Mutational analysis of an antibody Fv designed against a FaeA/PapI family regulator

The target was a FaeA/PapI family transcriptional regulator from Zhenpiania hominis, possibly a single domain of it, with the sequence: MAIKNGDKKKVSKKTEQQLQQILEYMTPDQEYKTSELAEVIGIKASRARVLVNELVKSGKIRASGKNKGRRYKRI

The starting binder was an antibody Fv with these heavy and light variable domains: VH: EVQLVESGGGLVQPGGSLRLSCAASGFTISSGGMHWVRQAPGKGLEWVAATDTLNDDTTYADSVKGRFTISADTSKNTAYLQMNSLRAEDTAVYYCARSKFGIKNGPDYWGQGTLVTVSS VL: DIQMTQSPSSLSASVGDRVTITCRASQSVDFLVAWYQQKPGKAPKLLIYSASRLQSGVPSRFSGSRSGTDFTLTISSLQPEDFATYYCQQGYDGSTFGQGTKVEIK

Modelled complex:
Amino acid sequence: MAIKNGDKKKVSKKTEQQLQQILEYMTPDQEYKTSELAEVIGIKASRARVLVNELVKSGKIRASGKNKGRRYKRI
Amino acid sequence: EVQLVESGGGLVQPGGSLRLSCAASGFTISSGGMHWVRQAPGKGLEWVAATDTLNDDTTYADSVKGRFTISADTSKNTAYLQMNSLRAEDTAVYYCARSKFGIKNGPDYWGQGTLVTVSS
Amino acid sequence: DIQMTQSPSSLSASVGDRVTITCRASQSVDFLVAWYQQKPGKAPKLLIYSASRLQSGVPSRFSGSRSGTDFTLTISSLQPEDFATYYCQQGYDGSTFGQGTKVEIK
Repeated sequence: MAIKNGDKKKVSKKTEQQLQQILEYMTPDQEYKTSELAEVIGIKASRARVLVNELVKSGKIRASGKNKGRRYKRI
Repeated sequence: EVQLVESGGGLVQPGGSLRLSCAASGFTISSGGMHWVRQAPGKGLEWVAATDTLNDDTTYADSVKGRFTISADTSKNTAYLQMNSLRAEDTAVYYCARSKFGIKNGPDYWGQGTLVTVSS
Repeated sequence: DIQMTQSPSSLSASVGDRVTITCRASQSVDFLVAWYQQKPGKAPKLLIYSASRLQSGVPSRFSGSRSGTDFTLTISSLQPEDFATYYCQQGYDGSTFGQGTKVEIK
């Protein structure tokens, strides 16, 4: 059962906006590094990794490569 | 559709003050950066200020620091530029612009501009 | 402020020409450079962001590249609607525009 948006909006409003910003920046036919995403939307690399992992888990983007070669592509 | 409408421009004497408004529609101003960029008649573009309320990030061009204040009212979806101690060299068309991301990426949508004339 | 030195200040070209405009940053600006087109009486239009990424709706004849602190806008085959003034812009520390390059019909 999905949790009601009320508390989610209060706590995660900033998070939802940042997730949307990442998706809006990404063009479906291109690959992106976490560092580029962090720099463009003006957040720390650690925060960008959290958000990117959330987008992978939710099926909005996919990862390829490993370690320094890790890239992300919009589904 | 994204729309930015500047208002508040006009004629003002040197040393005077003016407040510009930028009403946004089609997006929420807290979702990215808001910028002011000016262009003096016959001249190039000069960035003035930017703010990003999501990341608490505000910056100014050296030429306006201490005189101009950029702000945003998210409840009205409106950005502002308070201009104090105006000088003749501040005469320009002032554009409001948004960047879809924080303030470091270039603005992708611009308003029509509002003319500010500072004349003795 | 970071200086963005744009060259040339103007150029004359014919339809079909390859046009190259260069900006040099006075210090590292990472990849945070955008390119704009402006026609008289109009607001600027974003062409390229993040040094080399093409803005949605912009023709693929426009491309951007970076070599260190040197940034280049290229129009591979100039079209009649491309006669305009072009600006580079850094967003790394505050923002700075280049002085502009007017592309005129030959």

The site was largely helical. On the target, it comprised one helical stretch bearing K14, Q17, Q18, Q20, Q21, E24 and Y25, another bearing E36, E39, V40 and I41, and the loop residues T27, Q30, Y32, G42 and I43. All structures and effects on binding described here came from computational prediction, and none from experiment. Numbering runs sequentially along each chain, without an antibody numbering scheme; residues labelled heavy or light belong to the binder.

In the starting model, heavy CDR-H1 and CDR-H2 faced the glutamine-rich helix, and heavy F101 in CDR-H3 spanned the two stretches. The light chain lay against target Y25, Q30, Y32 and the region from E36 to V40. Each trial was made on the best design so far, termed the parent.

1. Versus the parent, the light L32->I/Y92->K variant was predicted to be about as good a binder. In CDR-L1, isoleucine rested against target E39 as leucine had. In CDR-L3, lysine formed a salt bridge with the same glutamate, which tyrosine had only grazed. Exposed charge pairs often gain little over their interactions with water, which may explain the lack of benefit. The parent was retained.

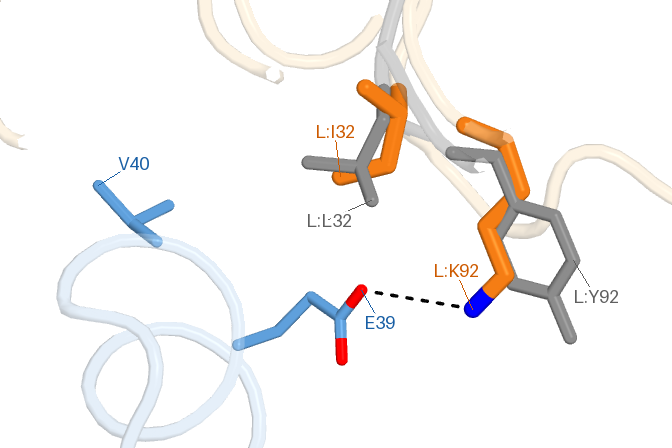
Light L32->I/Y92->K beside target E39 and V40, with old side chains in gray, new ones in orange and target residues in blue. Here and below, any dashes link polar atoms that lie close in one sampled model; the text goes by what most predictions agree on, which may be fewer bonds.

2. With heavy G32->P, the binder was expected to bind the target about as readily as before. The CDR-H1 glycine had been marginally in touch with target Q21, and proline made no steady contact. Heavy F101 also lost its packing against target Q21 and I41. The loop apparently tolerated a more constrained backbone, but the mutation was not kept.

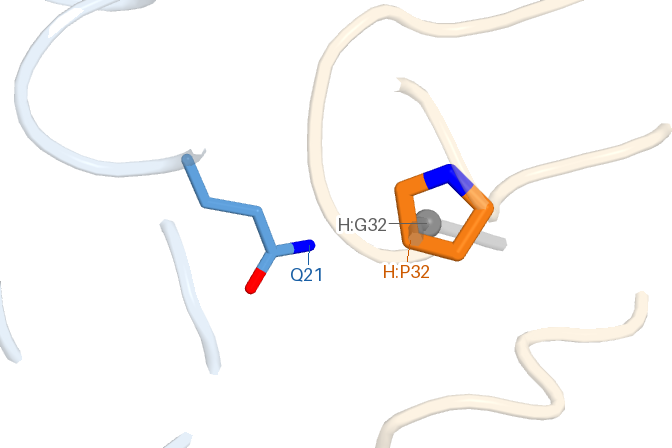
Heavy G32->P with target Q21.

3. Heavy S30->G/L54->F was expected to weaken the complex. The CDR-H1 serine had only brushed target Q17, whereas the CDR-H2 leucine had packed against target K14 and Q17. The variant could not be placed reliably, so its contacts were unknown. A rigid ring may have fitted the helix less well than leucine, or glycine may have loosened its loop. Both mutations were discarded.

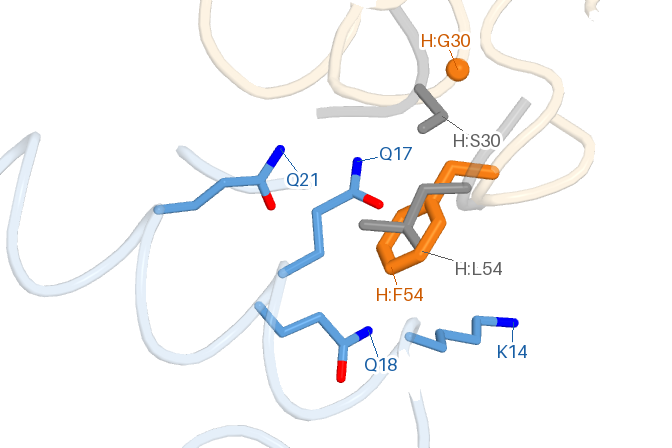
Heavy S30->G/L54->F with target K14, Q17, Q18 and Q21.

4. The light R53->T variant was predicted to keep roughly the affinity of the parent. This CDR-L2 arginine had hydrogen-bonded to target Q30 and the E31 backbone, packed on target Y32 and formed a salt bridge with target E36. The shorter threonine kept none of these, and heavy F101 again drew away from target Q21 and I41. The arginine's network thus seemed to contribute less than its extent suggested. The parent stood.

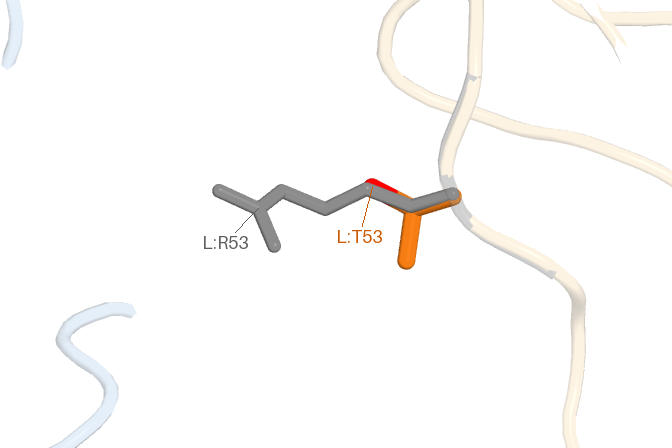
Light R53->T, with the old binder laid onto the new pose and no target residue close enough to be drawn.

5. Compared with the parent, the light F31->Y variant was modelled as the weaker binder. The CDR-L1 phenylalanine had packed against target E36, E39 and V40, and with tyrosine no dependable pose emerged. Since the residues differ only by a hydroxyl, the ring tip may have occupied a space too tight for that group or unable to satisfy its hydrogen bonding. Phenylalanine was retained.

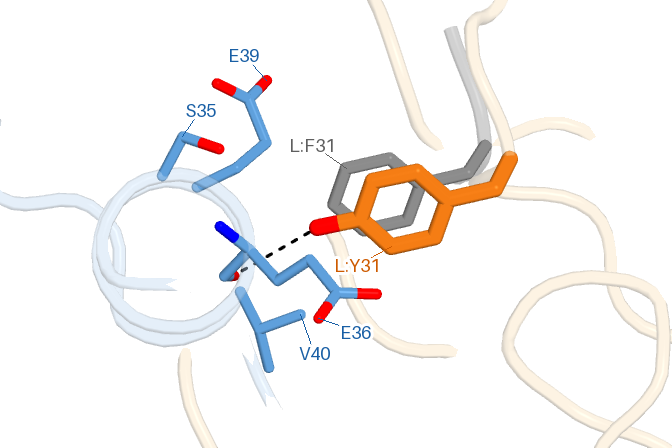
Light F31->Y with target S35, E36, E39 and V40.

6. Carrying heavy N55->D/K100->R and light Y92->P, the binder was predicted to engage the target much as before. In CDR-H2, aspartate exchanged the asparagine's hydrogen bonds to target Q18 and the I41 backbone for a salt bridge with target K14. In CDR-H3, arginine hydrogen-bonded to the backbone of target E24, which lysine had scarcely reached. Proline gave up the tyrosine's faint contact with target E39. Elsewhere, heavy N105 gained a hydrogen bond to the target V40 backbone, while heavy K104 lost its salt bridge with target E39. Gains and losses may have cancelled, and no mutation was carried forward.

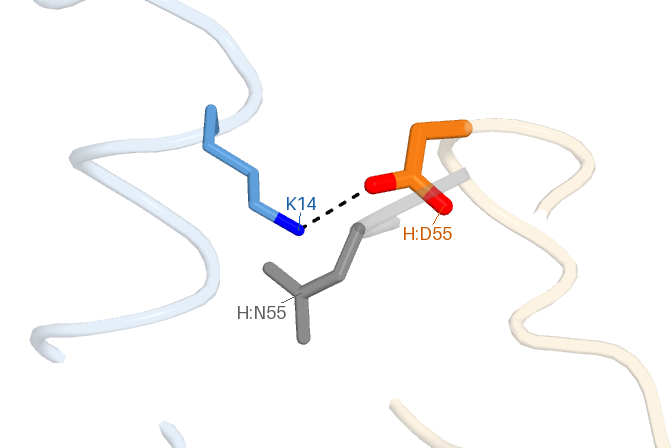
Heavy N55->D with target K14, the old binder laid onto the new pose.

7. Heavy K104->G with light R53->G was expected to leave the stability of the complex about unchanged. The CDR-H3 lysine's salt bridge with target E39 disappeared, as did the arginine's whole network, and neither glycine made steady contact. Meanwhile, heavy D56 paired with target K14 and heavy N55 packed on target I43. Neither basic side chain appeared essential, although the new CDR-H2 contacts may have compensated. The parent was kept.

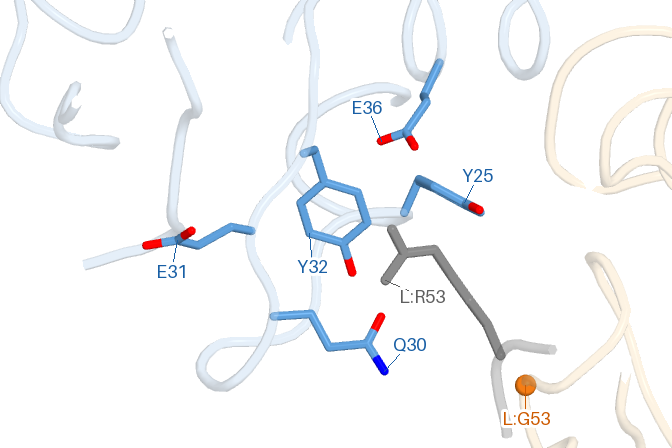
Light R53->G with target Y25, Q30, E31, Y32 and E36.

8. The heavy F101->H variant was predicted to lose affinity for the target. Phenylalanine had lain against target Q21, E24, Y25, V40 and I41, bridging the two helical stretches. With histidine, the position of the binder became uncertain. A smaller, more polar ring was probably a poor match for the nonpolar surface of target Y25, V40 and I41, and the mutation was rejected.

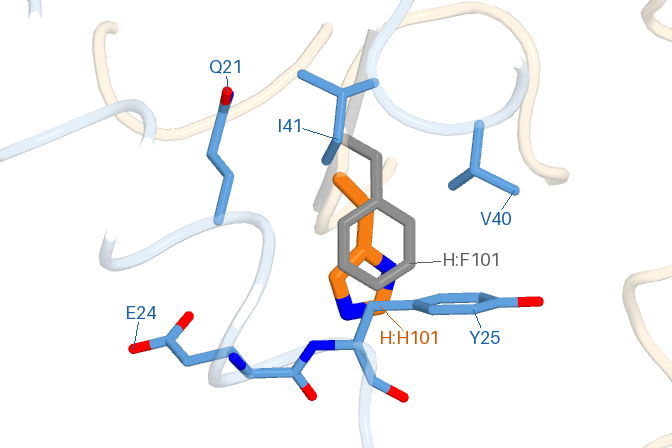
Heavy F101->H with target Q21, E24, Y25, V40 and I41.

9. Relative to the parent, the variant with heavy K100->R and light R53->K was predicted to be the stronger binder. Heavy R100 only skimmed target E24, as lysine had, and light K53 retained just the hydrogen bond to target Q30. Light L32 gained packing on target V40 and light Y92 on target E39, while heavy F101 lost it on target Q21 and I41. These contacts did not clearly explain the gain, and neither mutation was tested alone. The variant became the parent.

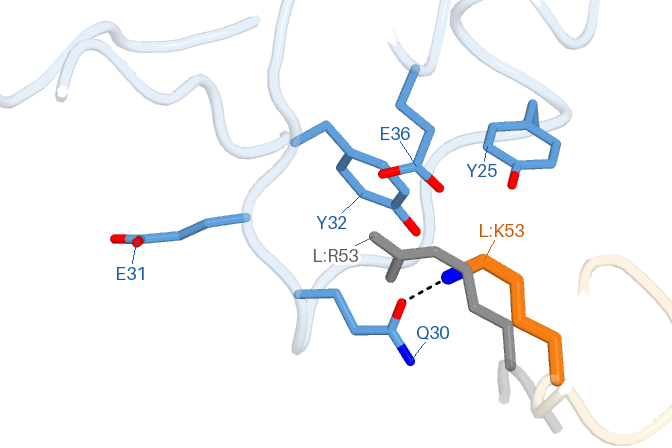
Light R53->K with target Y25, Q30, E31, Y32 and E36.

10. With heavy N55->K, the binder was predicted to bind the target far less readily. Asparagine had hydrogen-bonded to target Q18 and the I41 backbone, and the lysine variant yielded no trustworthy pose. Aspartate had been tolerated here among the mutations of trial 6, suggesting that the position suited a short polar group. Lysine may have been too long, and its charge may have been repelled by target K14. Asparagine stayed.

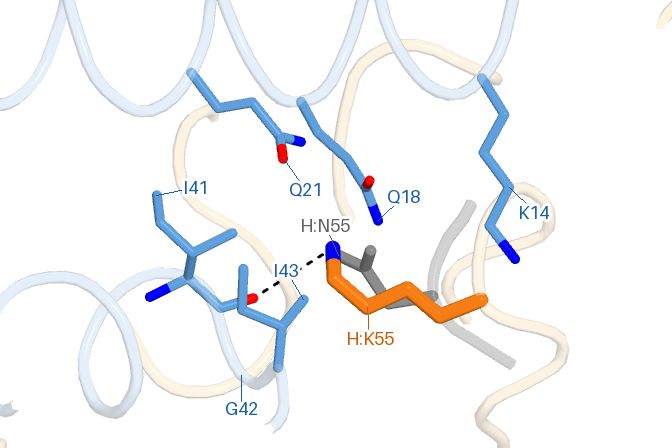
Heavy N55->K with target K14, Q18, Q21, I41, G42 and I43.

11. Heavy L54->D with light L32->M/K53->Y was expected to weaken the complex greatly. In the parent, heavy L54 had packed along target K14, Q17, Q18 and Q21, light L32 had covered target E39 and V40, and light K53 had bonded to target Q30. The variant's own contacts could not be established. Replacing a packed leucine with a short, charged residue was a plausible cause, and heavy L54 had also been replaced in the unfavorable trial 3. The light mutations could equally have contributed, however, and all three were dropped.

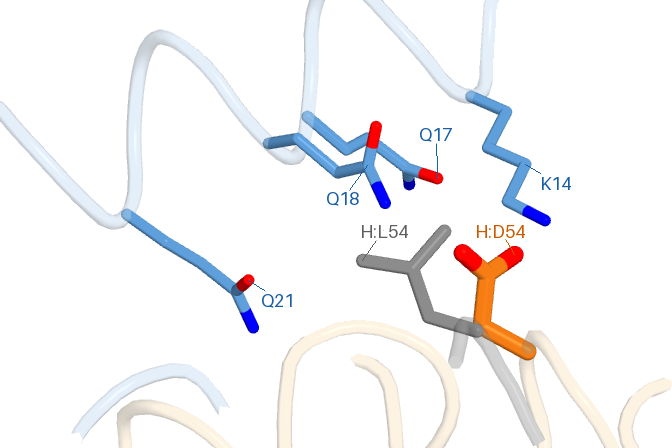
Heavy L54->D with target K14, Q17, Q18 and Q21, the variant laid onto the earlier design's pose.

12. The heavy S31->Y variant was computed to retain about the parent's affinity. The CDR-H1 serine had made a backbone hydrogen bond to target Q21. Tyrosine lay along target Q17, Q20, Q21 and E24, hydrogen-bonding to E24 and to the backbone of Q20 and Q21. Heavy N105 also bonded to the target V40 backbone. Covering this polar surface may have cost as much in displaced water as it returned. The parent was unchanged.

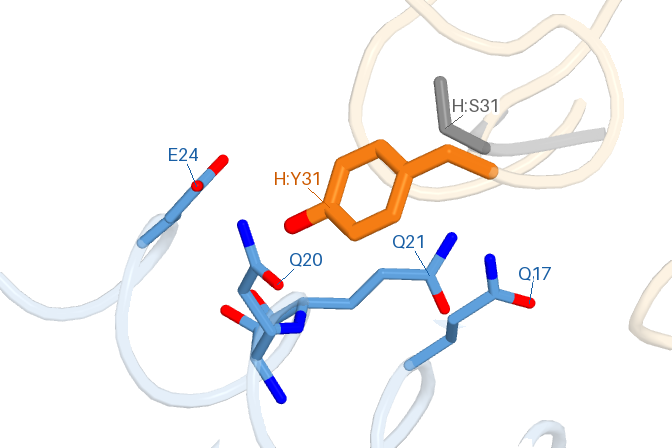
Heavy S31->Y with target Q17, Q20, Q21 and E24.

13. Against the parent, the heavy N105->T variant was modelled as the stronger binder. The CDR-H3 asparagine had by now only a glancing contact with target V40, and threonine lightly touched both V40 and Y25. Light K53 gained a hydrogen bond to target Y32, while light F31 lost packing on target E39 and light L32 on target V40. The branched, partly nonpolar threonine may have suited this hydrophobic patch better, although its contacts were too faint to settle the explanation. The mutation was carried forward.

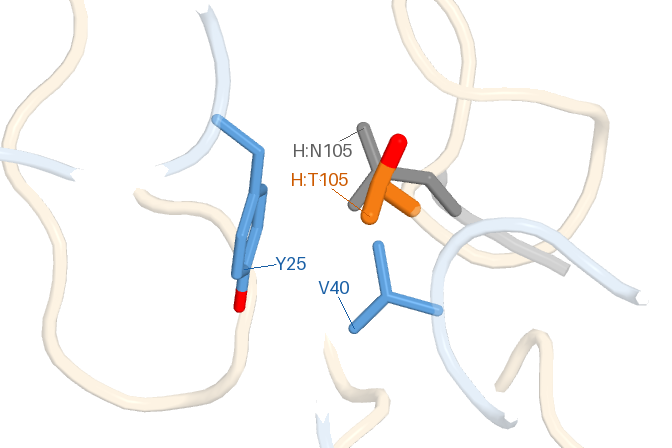
Heavy N105->T with target Y25 and V40.

14. Given heavy S31->Y, the new parent was predicted to bind about as readily as before. In place of the serine's backbone hydrogen bond, tyrosine packed on target Q17, Q20 and Q21 and hydrogen-bonded to E24 and the Q21 backbone. A larger footprint again brought no evident advantage, and the variant was set aside.

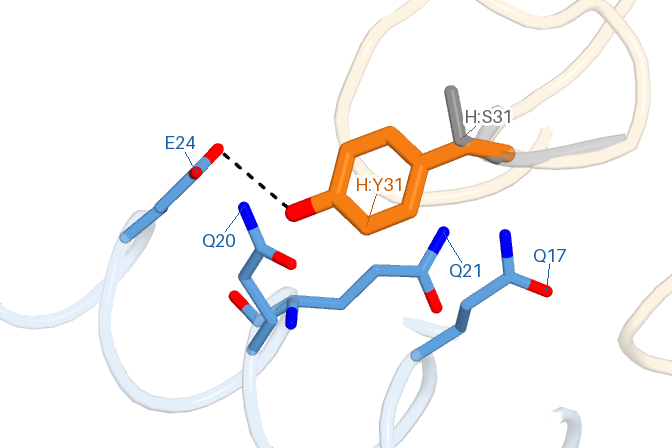
Heavy S31->Y with target Q17, Q20, Q21 and E24.

15. Heavy S31->Y with light D30->H/G91->F was expected to strengthen the complex. Tyrosine repeated its contacts from trial 14. In CDR-L1, aspartate had sat at the margin of the like-charged target E39, whereas histidine packed against it and formed a hydrogen bond. Neither glycine nor phenylalanine at light 91 in CDR-L3 touched the target steadily. Packing appeared between heavy F101 and target Q21, heavy T105 and target Y25, and light L32 and target V40, while heavy K104 and light Y92 disengaged from target E39. Because tyrosine alone had been neutral, the gain presumably required one or both light mutations, perhaps together with it. Histidine may have relieved charge repulsion, and phenylalanine may have braced neighboring loops. All three were kept.

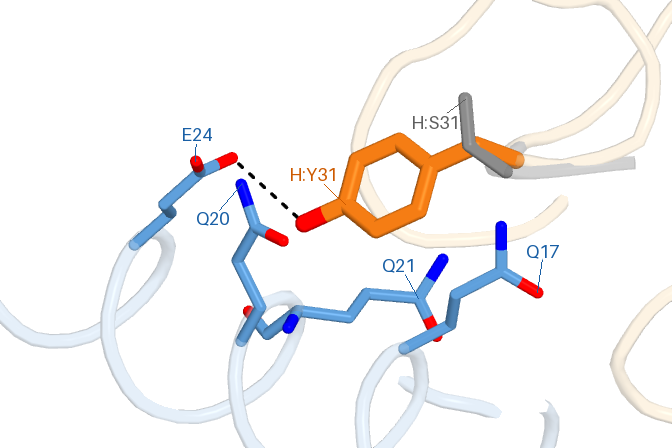
Heavy S31->Y with target Q17, Q20, Q21 and E24.

The best design overall was that of trial 15, carrying heavy S31->Y/K100->R/N105->T and light D30->H/R53->K/G91->F. It was predicted to bind far better than the starting design, and its interface was modelled with confidence. Its sequence was: VH: EVQLVESGGGLVQPGGSLRLSCAASGFTISYGGMHWVRQAPGKGLEWVAATDTLNDDTTYADSVKGRFTISADTSKNTAYLQMNSLRAEDTAVYYCARSRFGIKTGPDYWGQGTLVTVSS VL: DIQMTQSPSSLSASVGDRVTITCRASQSVHFLVAWYQQKPGKAPKLLIYSASKLQSGVPSRFSGSRSGTDFTLTISSLQPEDFATYYCQQFYDGSTFGQGTKVEIK

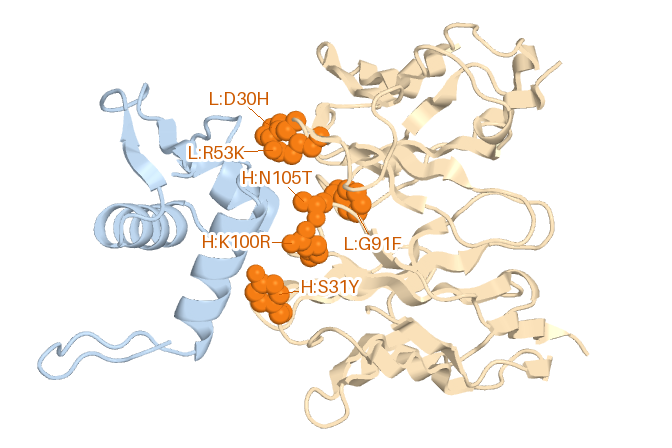
The whole final complex, with the target in pale blue, the binder in pale orange and side chains differing from the start as orange spheres.

Taken together, the predictions favored close nonpolar packing over target Y25 and V40. This meant phenylalanine at heavy 101 and light 31, with threonine at heavy 105 and support from light L32 and Y49. Along the glutamine-rich helix, they favored a short polar residue at heavy 55 and, less certainly, leucine at heavy 54. Tyrosine at heavy 31 fitted there but offered no advantage alone.

Around this core, the preferred design paired heavy D56 with target K14 and heavy R100 with target E24. It also offered hydrogen bonds from light H30 to target E39, light S50 to target Y25, and light K53 to target Q30 and Y32, though the separate value of these contacts was not established. Salt bridges to target E36 and E39 appeared dispensable. The predictions argued against histidine at heavy 101, tyrosine at light 31 and lysine at heavy 55, and more tentatively against aromatic or acidic residues at heavy 54 and an acidic residue facing target E39.